# Recognition of an isochorismatase-like protein by a minibinder

The target is an isochorismatase-like domain-containing protein from Actinomycetota: MTKTVNSSFYGEPDLDTWLRERGIDAVTVCGISTNHCCETTARMAGNLGYAVRFVLDATVAFDRRGPDGEVVPAETIRRVTAANLHDEFAAVVSTAEVLRPTASTLG

The starting design is a minibinder of 94 residues: QKLKEALPVNLRVLYDSGDYPDWFLEYLKVIEKAFKLKKALKNKLGVHLILQLEPPPPEYYNFPQFQKLLSLIKKYFSKEDFDGDFDEFLKEFQ

Here is the predicted structure of the unmutated complex.
């Protein structure tokens, strides 16, 4: 399997058009991989004016060998992606934060 | 060790079996969260969940259960009336 692009926004149908036609102005991003498709999509959505939530713990990264030959652990990659996106392109959140009730269930 | 502690209970059984590499268990952990997120957001106006499903790095392509995983994810997330239960998904996967 060969990917040609690292963002859902280049797919078919055109995701931006599809979302706008439906009155969608906020996106929540999860999946695989943290620092490639997920981060790219979050950056593009932010630039296009969407309110973006990036659900960091609902993404997967992999260890990657850098140009110096050293392996960067997936955990470090996730932290760097979070720092790259935070308050610039997206609100970096957890799954629990998205699932948290908006009102108390206790009286 | 860290992976097992971060897994929900149902996935810890898979970890203990020894049949699955750590990266695959990480995928399953994320997919469970995607099920929860989709369920929580399916009826909220103005919000859309984007689930990215790229293939893993090439060194993982020789894991045949990954193709089965992708097919099942696409099946469950393509349902118009998403009522996905991750436990049902995991049972069908196994």
């Amino acid at each position: 399997m060969t990917k040609t692009v690292n963002s859902s926004f280049y797919g078919e149908p055109d995701l931006d058009t599809w979302l706008r036609e439906r009155g969608i102005d906020a996106v929540t991003v999860c999946g695989i991989s943290t620092n490639h498709c997920c981060e790219t999509t979050a950056r593009m959505a932010g630039n296009l004016g969407y309110a973006v939530r990036f659900v960091l713990d609902a993404t997967v990264a992999f260890d990657r060998r850098g140009p110096d030959g050293e392996v960067v652990p997936a955990e470090t990659i996730r932290r760097v992606t979070a720092a790259n996106l935070h308050d610039e392109f997206a609100a970096v959140v957890s799954t629990a934060e998205v699932l948290r009730p908006t009102a108390s269930t206790l009286g | 060790q860290k992976l097992k502690e971060a897994l929900p209970v149902n996935l810890r059984v898979l970890y203990d079996s020894g049949d699955y590499p750590d990266w695959f268990l990480e995928y399953l952990k994320v997919i469970e969260k995607a099920f929860k997120l989709k369920k929580a957001l399916k009826n909220k106006l103005g919000v859309h969940l984007i689930l990215q499903l790229e293939p893993p790095p090439p060194e993982y392509y020789n894991f045949p259960q990954f193709q089965k995983l992708l097919s099942l994810i696409k099946k469950y997330f393509s349902k118009e009336d998403f009522d996905g239960d991750f436990d049902e998904f995991l049972k069908e996967f196994q």

The site centres on a target β-strand, A26 to C30, and the loop after it. Binder residues 48 to 52 pair with this stretch through backbone hydrogen bonds. Beside them, the binder's third helix runs from the target loop spanning D57 to F62 across to target T95, V98 and L99.

All structures and binding outcomes here are predicted, and none is measured. Each trial makes substitutions in the working design, the best binder so far, and is judged against it.

## The helix and the paired strand

Trial 1 makes L41->E and H48->K. Per the model, the pair probably enhances recognition of the target. At the helix's end, binder L41 merely rests against target T28, whereas glutamate also hydrogen-bonds to it and forms a salt bridge with target R53. On the strand, binder K48 keeps the histidine's backbone pairing and its contacts with target W18, L19 and I24. The new polar bonds are the likelier source of the gain, and both substitutions are carried forward.

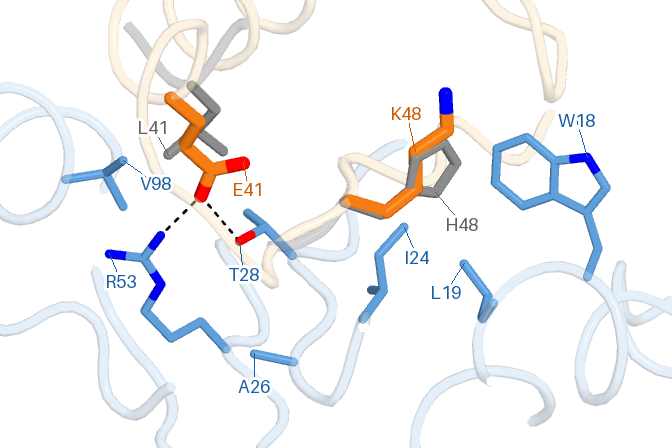
H48->K and L41->E with target W18, L19, I24, T28 and R53; old side chains are gray, new ones orange and target residues blue. Here and below, any dashes link polar atoms that lie close in one sampled model; a bond that most other predictions lack is treated as absent in the text.

In trial 2, K33->A with A40->P seems to diminish predicted affinity sharply. Binder A33 gives up the lysine's salt bridge and hydrogen bond to target D57, and binder P40 loses touch with target L99. Proline cannot donate a helical hydrogen bond, and a distorted helix may be why neighbouring binder E41 also lets go of target T28 and R53.

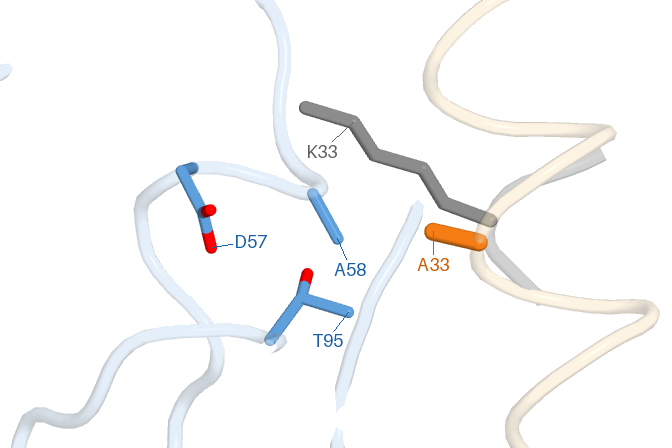
K33->A with target D57, A58 and T95.

Trial 3, V30->W with L49->Q, is expected to weaken binding greatly. The tryptophan in the helix keeps the valine's contacts and adds target A58, while the glutamine on the strand retains target C30 but loses T28. Binder Q52 and K79 also shed contacts, so the large ring may shift the binder, or the polar amide may suit a surface poorly that leucine covers well.

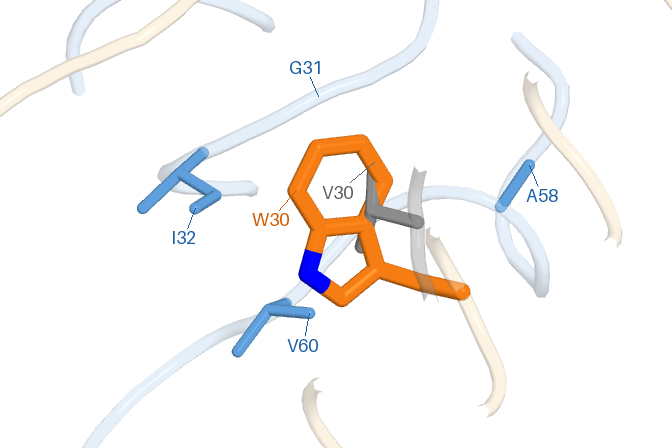
V30->W with target G31, I32, A58 and V60.

Trial 4's binder, bearing L37->R and E41->A, is predicted to engage the target far less tightly than the working design does, and the model cannot place it reliably. Binder L37 normally sits among target C30, V55, T95 and V98, a largely nonpolar patch where a charge is probably costly. Alanine also cannot make the polar bonds of binder E41.

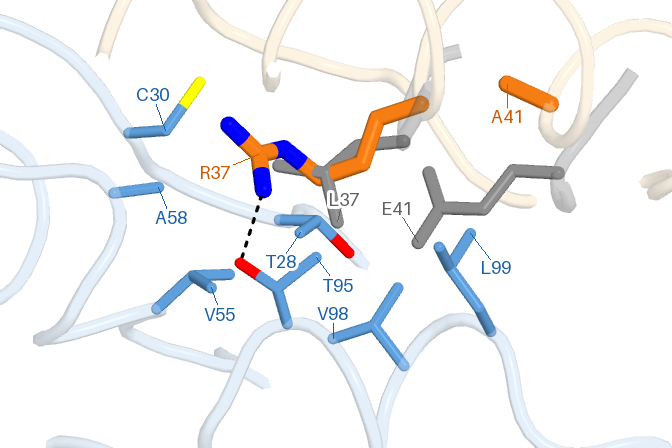
L37->R and E41->A with target T28, C30, V55, T95 and V98.

## The strand and the loop at binder position 79

Trial 5 combines Q52->E, F63->P, Q67->E and K79->Y. Binding-wise, the variant is predicted to be improved. At the strand's end, binder E52 keeps the glutamine's hydrogen bonds to target S8 and T41 and adds one to the S8 backbone. Binder Y79 lies against target P13, L15 and W18 as the lysine does, and also reaches E12. Binder positions 63 and 67 make no lasting contact. All four substitutions are kept, though their shares of the gain are not separated.

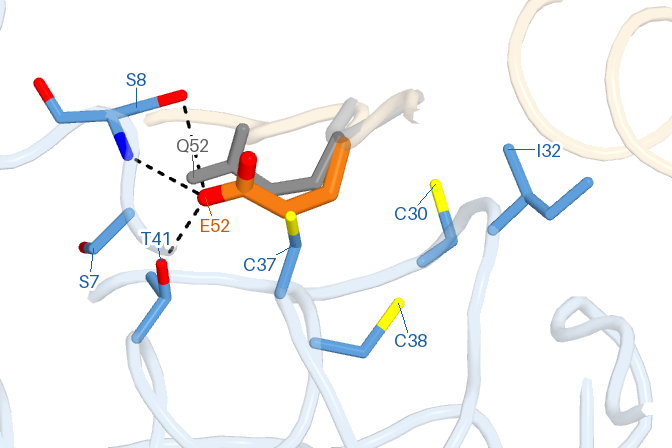
Q52->E with target S8, C37, C38 and T41.

With A34->Q and E52->M in place, trial 6's binder is predicted to underperform the working design badly. In the helix, binder Q34 gains a hydrogen bond to the backbone of target A58. Binder M52 keeps the strand pairing but loses the side-chain bonds to target S8 and T41. This pocket may need a polar acceptor, although crowding by the glutamine could contribute.

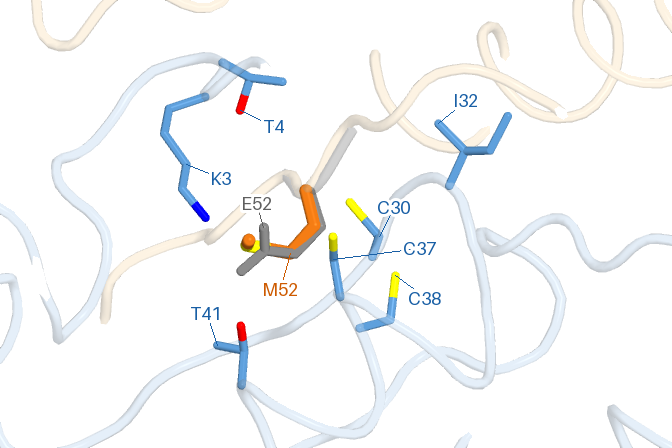
E52->M with target C30, I32, C37, C38 and T41.

Trial 7 restores two starting residues through E67->Q and Y79->K. Per the model, this probably impairs recognition. Binder K79 still hydrogen-bonds to the backbone of target P13 but no longer reaches E12. Since binder position 67 stays clear of the target, the result suggests that tyrosine's broad ring covers this patch better.

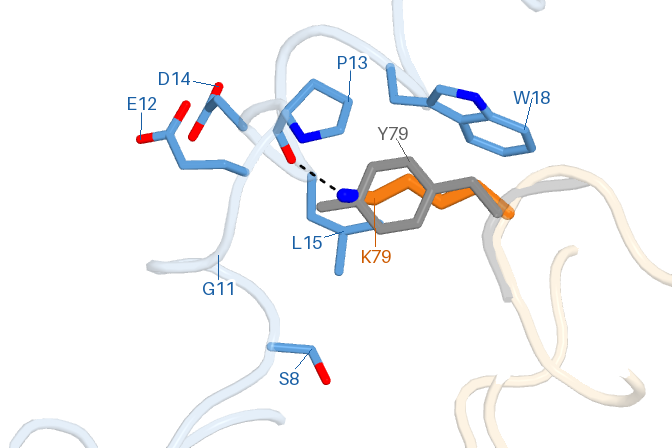
Y79->K with target E12, P13, L15 and W18.

In trial 8, E67->S with Y79->V seems to diminish modelled affinity. Binder V79 touches target P13 and W18 but loses E12, L15 and the hydrogen bond, so a short nonpolar side chain appears insufficient. Both this trial and the last also remove binder E67, leaving an indirect role for it possible.

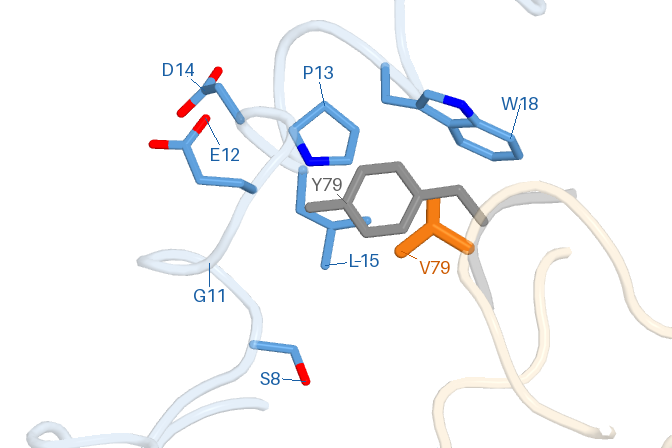
Y79->V with target E12, P13, L15 and W18.

Trial 9, K36->A with I50->L, is expected to weaken binding severely. Binder A36 still meets target L99, while binder L50 keeps its backbone bonds but trades target T41 for L15. Isoleucine's β-branching favors strands and may fit here better, but the contacts hardly explain so large a loss.

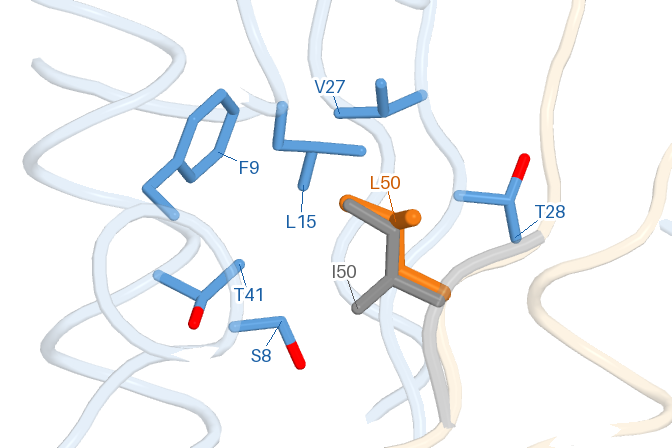
I50->L with target L15, V27, T28 and T41.

Trial 10's binder, bearing A40->M, G46->K, E52->W and P56->R, is predicted to engage the target far less tightly than the working design does. No dependable bound arrangement emerges. Every substitution adds bulk: near target L99, at the backbone pairing with D25 and A26, in the pocket by S8 and T41, and against F62. Tryptophan in the pocket is a plausible culprit, but is not tested alone.

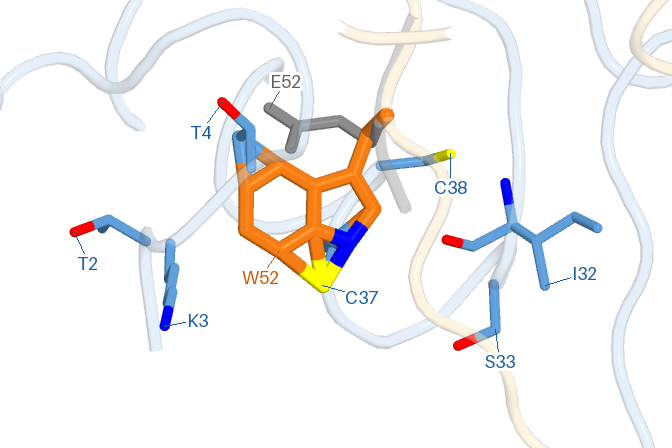
E52->W with target I32, S33, C37 and C38.

## The flanking loops and the helix face

Trial 11 makes L45->P and L53->S. Binding-wise, the prediction is an improvement. Binder position 45 stays off the target, and binder S53 keeps the leucine's backbone bond to target I32, so the contacts do not explain the gain. Proline may stiffen the turn into the strand, and serine may remove needless hydrophobic surface. Both join the working design.

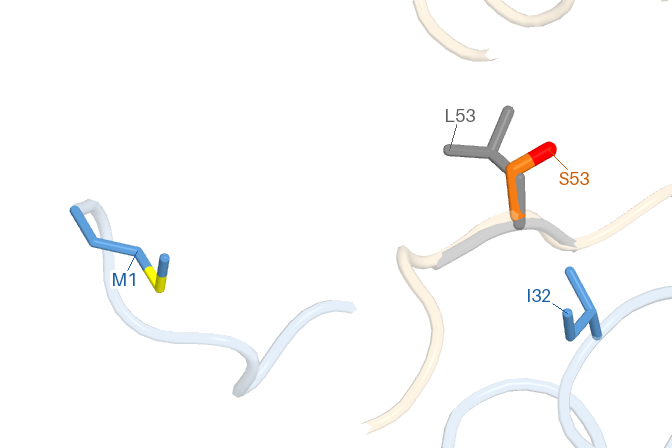
L53->S with target M1 and I32.

With V30->I and E41->K in place, trial 12's binder is predicted to underperform the working design. Binder I30 touches the same target residues as valine, though binder Y27 slips off target V60. Binder K41 loses both target T28 and R53. The charge reversal beside an arginine is the more evident liability.

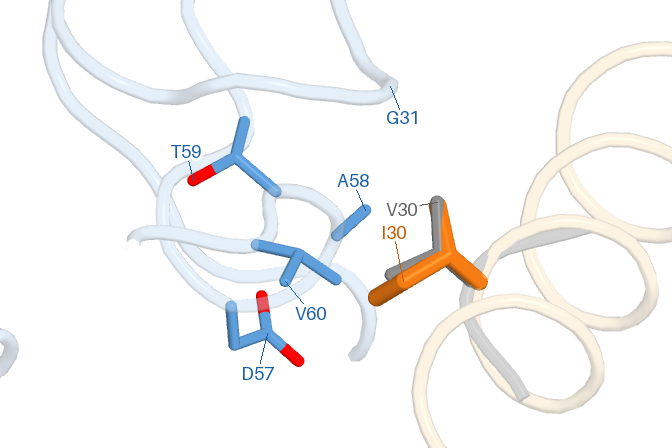
V30->I with target G31, A58, T59 and V60.

Trial 13 combines D19->K, Y27->E, K44->N and L49->F. Per the model, these probably impair recognition greatly. Binder position 19 makes no contact, and binder N44 removes a positive charge near target R53, which in principle should help. However, binder E27 loses the tyrosine's contacts with target G31 and V60, and binder F49 and E41 both lose target T28. Poorer coverage by helix and strand probably outweighs any electrostatic relief.

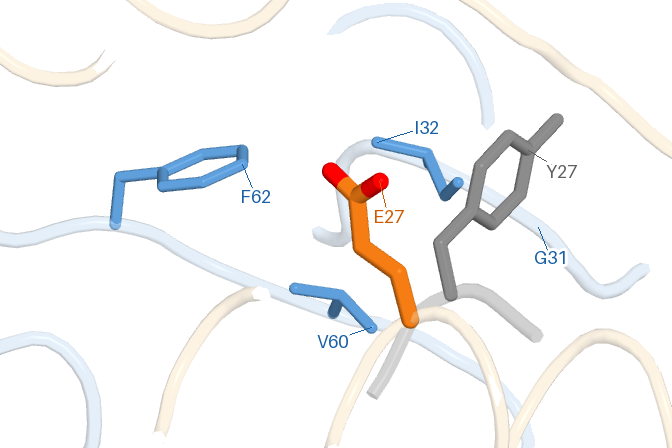
Y27->E with target G31, I32, V60 and F62.

In trial 14, K48->M with Y60->L seems to diminish predicted affinity steeply. Binder M48 keeps the lysine's contacts. In the loop beyond the strand, binder L60 still touches target F62 but lacks the tyrosine's hydrogen bond to the D63 backbone, and binder W23 and Y27 lose nearby contacts. The tyrosine may anchor this end, although losing the lysine's charge could also matter.

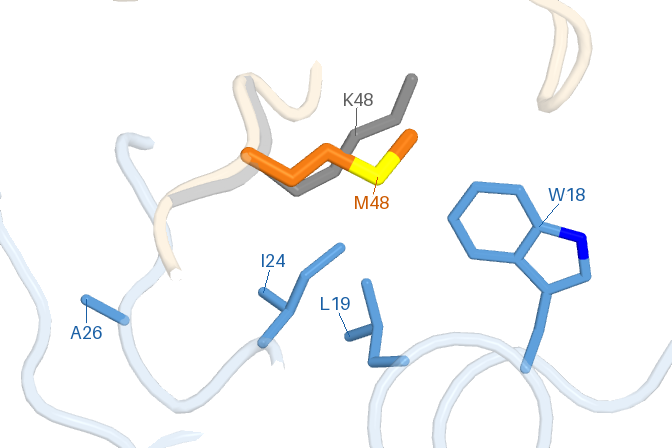
K48->M with target W18, L19, I24 and A26.

Trial 15, K36->L with L37->F, is expected to leave binding about as is, and is not adopted. Binder L36 still meets target L99, and binder F37 extends its reach to target C30, A58 and L99. Meanwhile binder K33 loses its salt bridge and binder V30 leaves target V60. The patch apparently accepts a larger hydrophobe, with gains and losses cancelling.

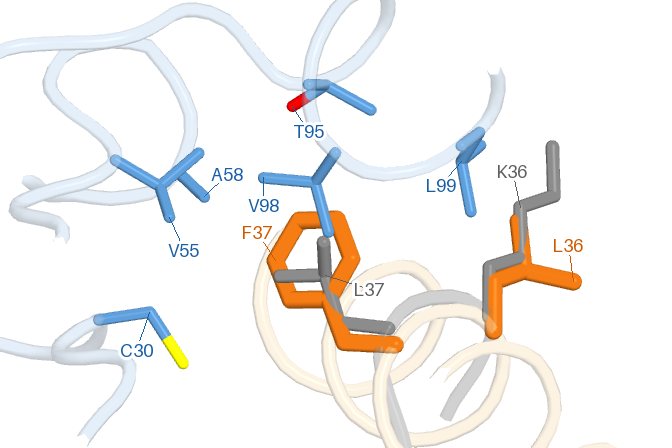
L37->F and K36->L with target C30, V55, A58, T95, V98 and L99.

## The entry to the strand

Trial 16's binder, bearing K33->D, G46->W, S53->Y and Y60->N, is predicted to engage the target less tightly than the working design does. Binder W46 preserves the backbone bonds to target D25 and A26, and binder Y53 picks up target K3. Against this, binder D33 puts a like charge near target D57 and only grazes it, while binder N60 leaves target F62 and D63. These losses probably dominate.

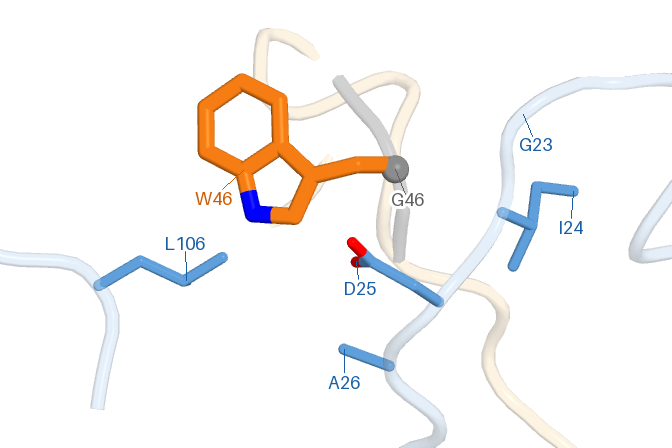
G46->W with target G23, I24, D25 and A26.

Trial 17 makes K33->M and K48->H. Binding-wise, the variant is predicted to be essentially unchanged, and the working design stands. Binder H48 makes the same contacts as lysine, while binder M33 keeps target A58 but loses D57 and T95. The salt bridge to D57 thus looks dispensable, which points toward the proline as the main problem in trial 2.

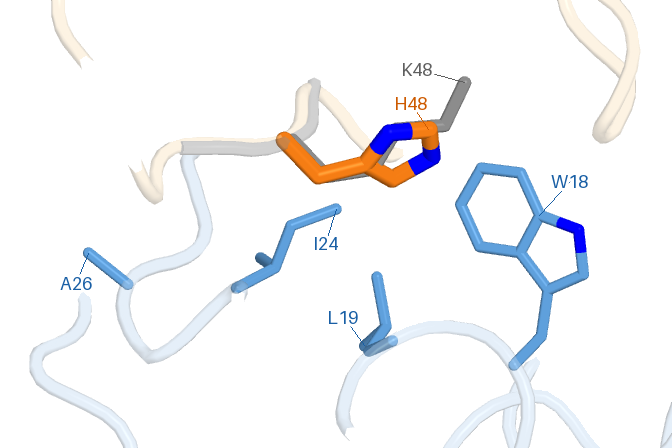
K48->H with target W18, L19, I24 and A26.

With E26->V and K48->R in place, trial 18's binder is predicted to underperform the working design. In the helix, binder V26 settles against target V60 and binder V30 loses target T59, while binder R48 reproduces the lysine's contacts. The contacts offer no clear cause, though valine's weak helix propensity may play a part.

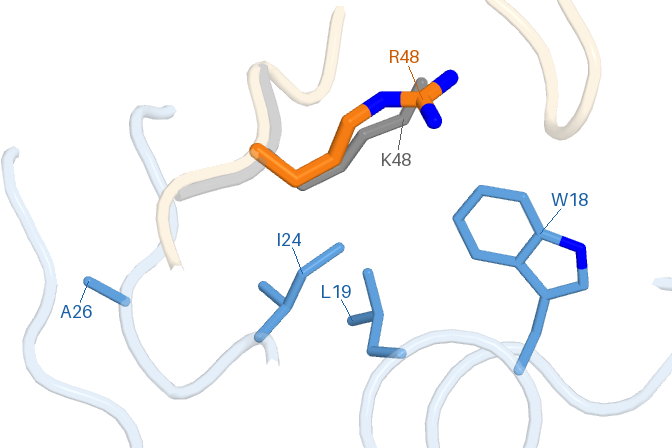
K48->R with target W18, L19, I24 and A26.

## The whole interface

The best design comes from trial 11 and carries L41->E, L45->P, H48->K, Q52->E, L53->S, F63->P, Q67->E and K79->Y. It is predicted to bind far better than the start, through a confidently modelled interface.

Its sequence is: QKLKEALPVNLRVLYDSGDYPDWFLEYLKVIEKAFKLKKAEKNKPGVKLILESEPPPPEYYNPPQFEKLLSLIKKYFSYEDFDGDFDEFLKEFQ

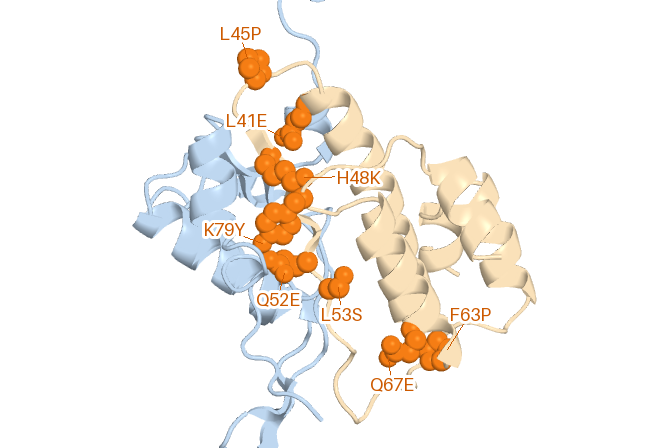
The final complex, with the target pale blue, the binder pale orange and side chains that differ from the start as orange spheres.

Since every trial changes several residues, preferences at single positions are inferences. The predictions favor a binder strand paired with the target's backbone from D25 to I32, presenting lysine or histidine at 48, leucine at 49, isoleucine at 50 and glutamate at 52 for target S8 and T41.

On the binder's helix they favor an aromatic at 27, a compact hydrophobe at 30, leucine or phenylalanine at 37, and an acid at 41 facing target T28 and R53. Binder position 33 accepts lysine or methionine. In the binder's loops they favor tyrosines at 60 and 79, covering target F62 and the patch around P13 and W18, along with proline at 45 and serine at 53.

They disfavor, in the binder, proline within this helix, charge at the nonpolar contacts of 27 and 37, like charges facing target R53 or D57, and large hydrophobic side chains at 52.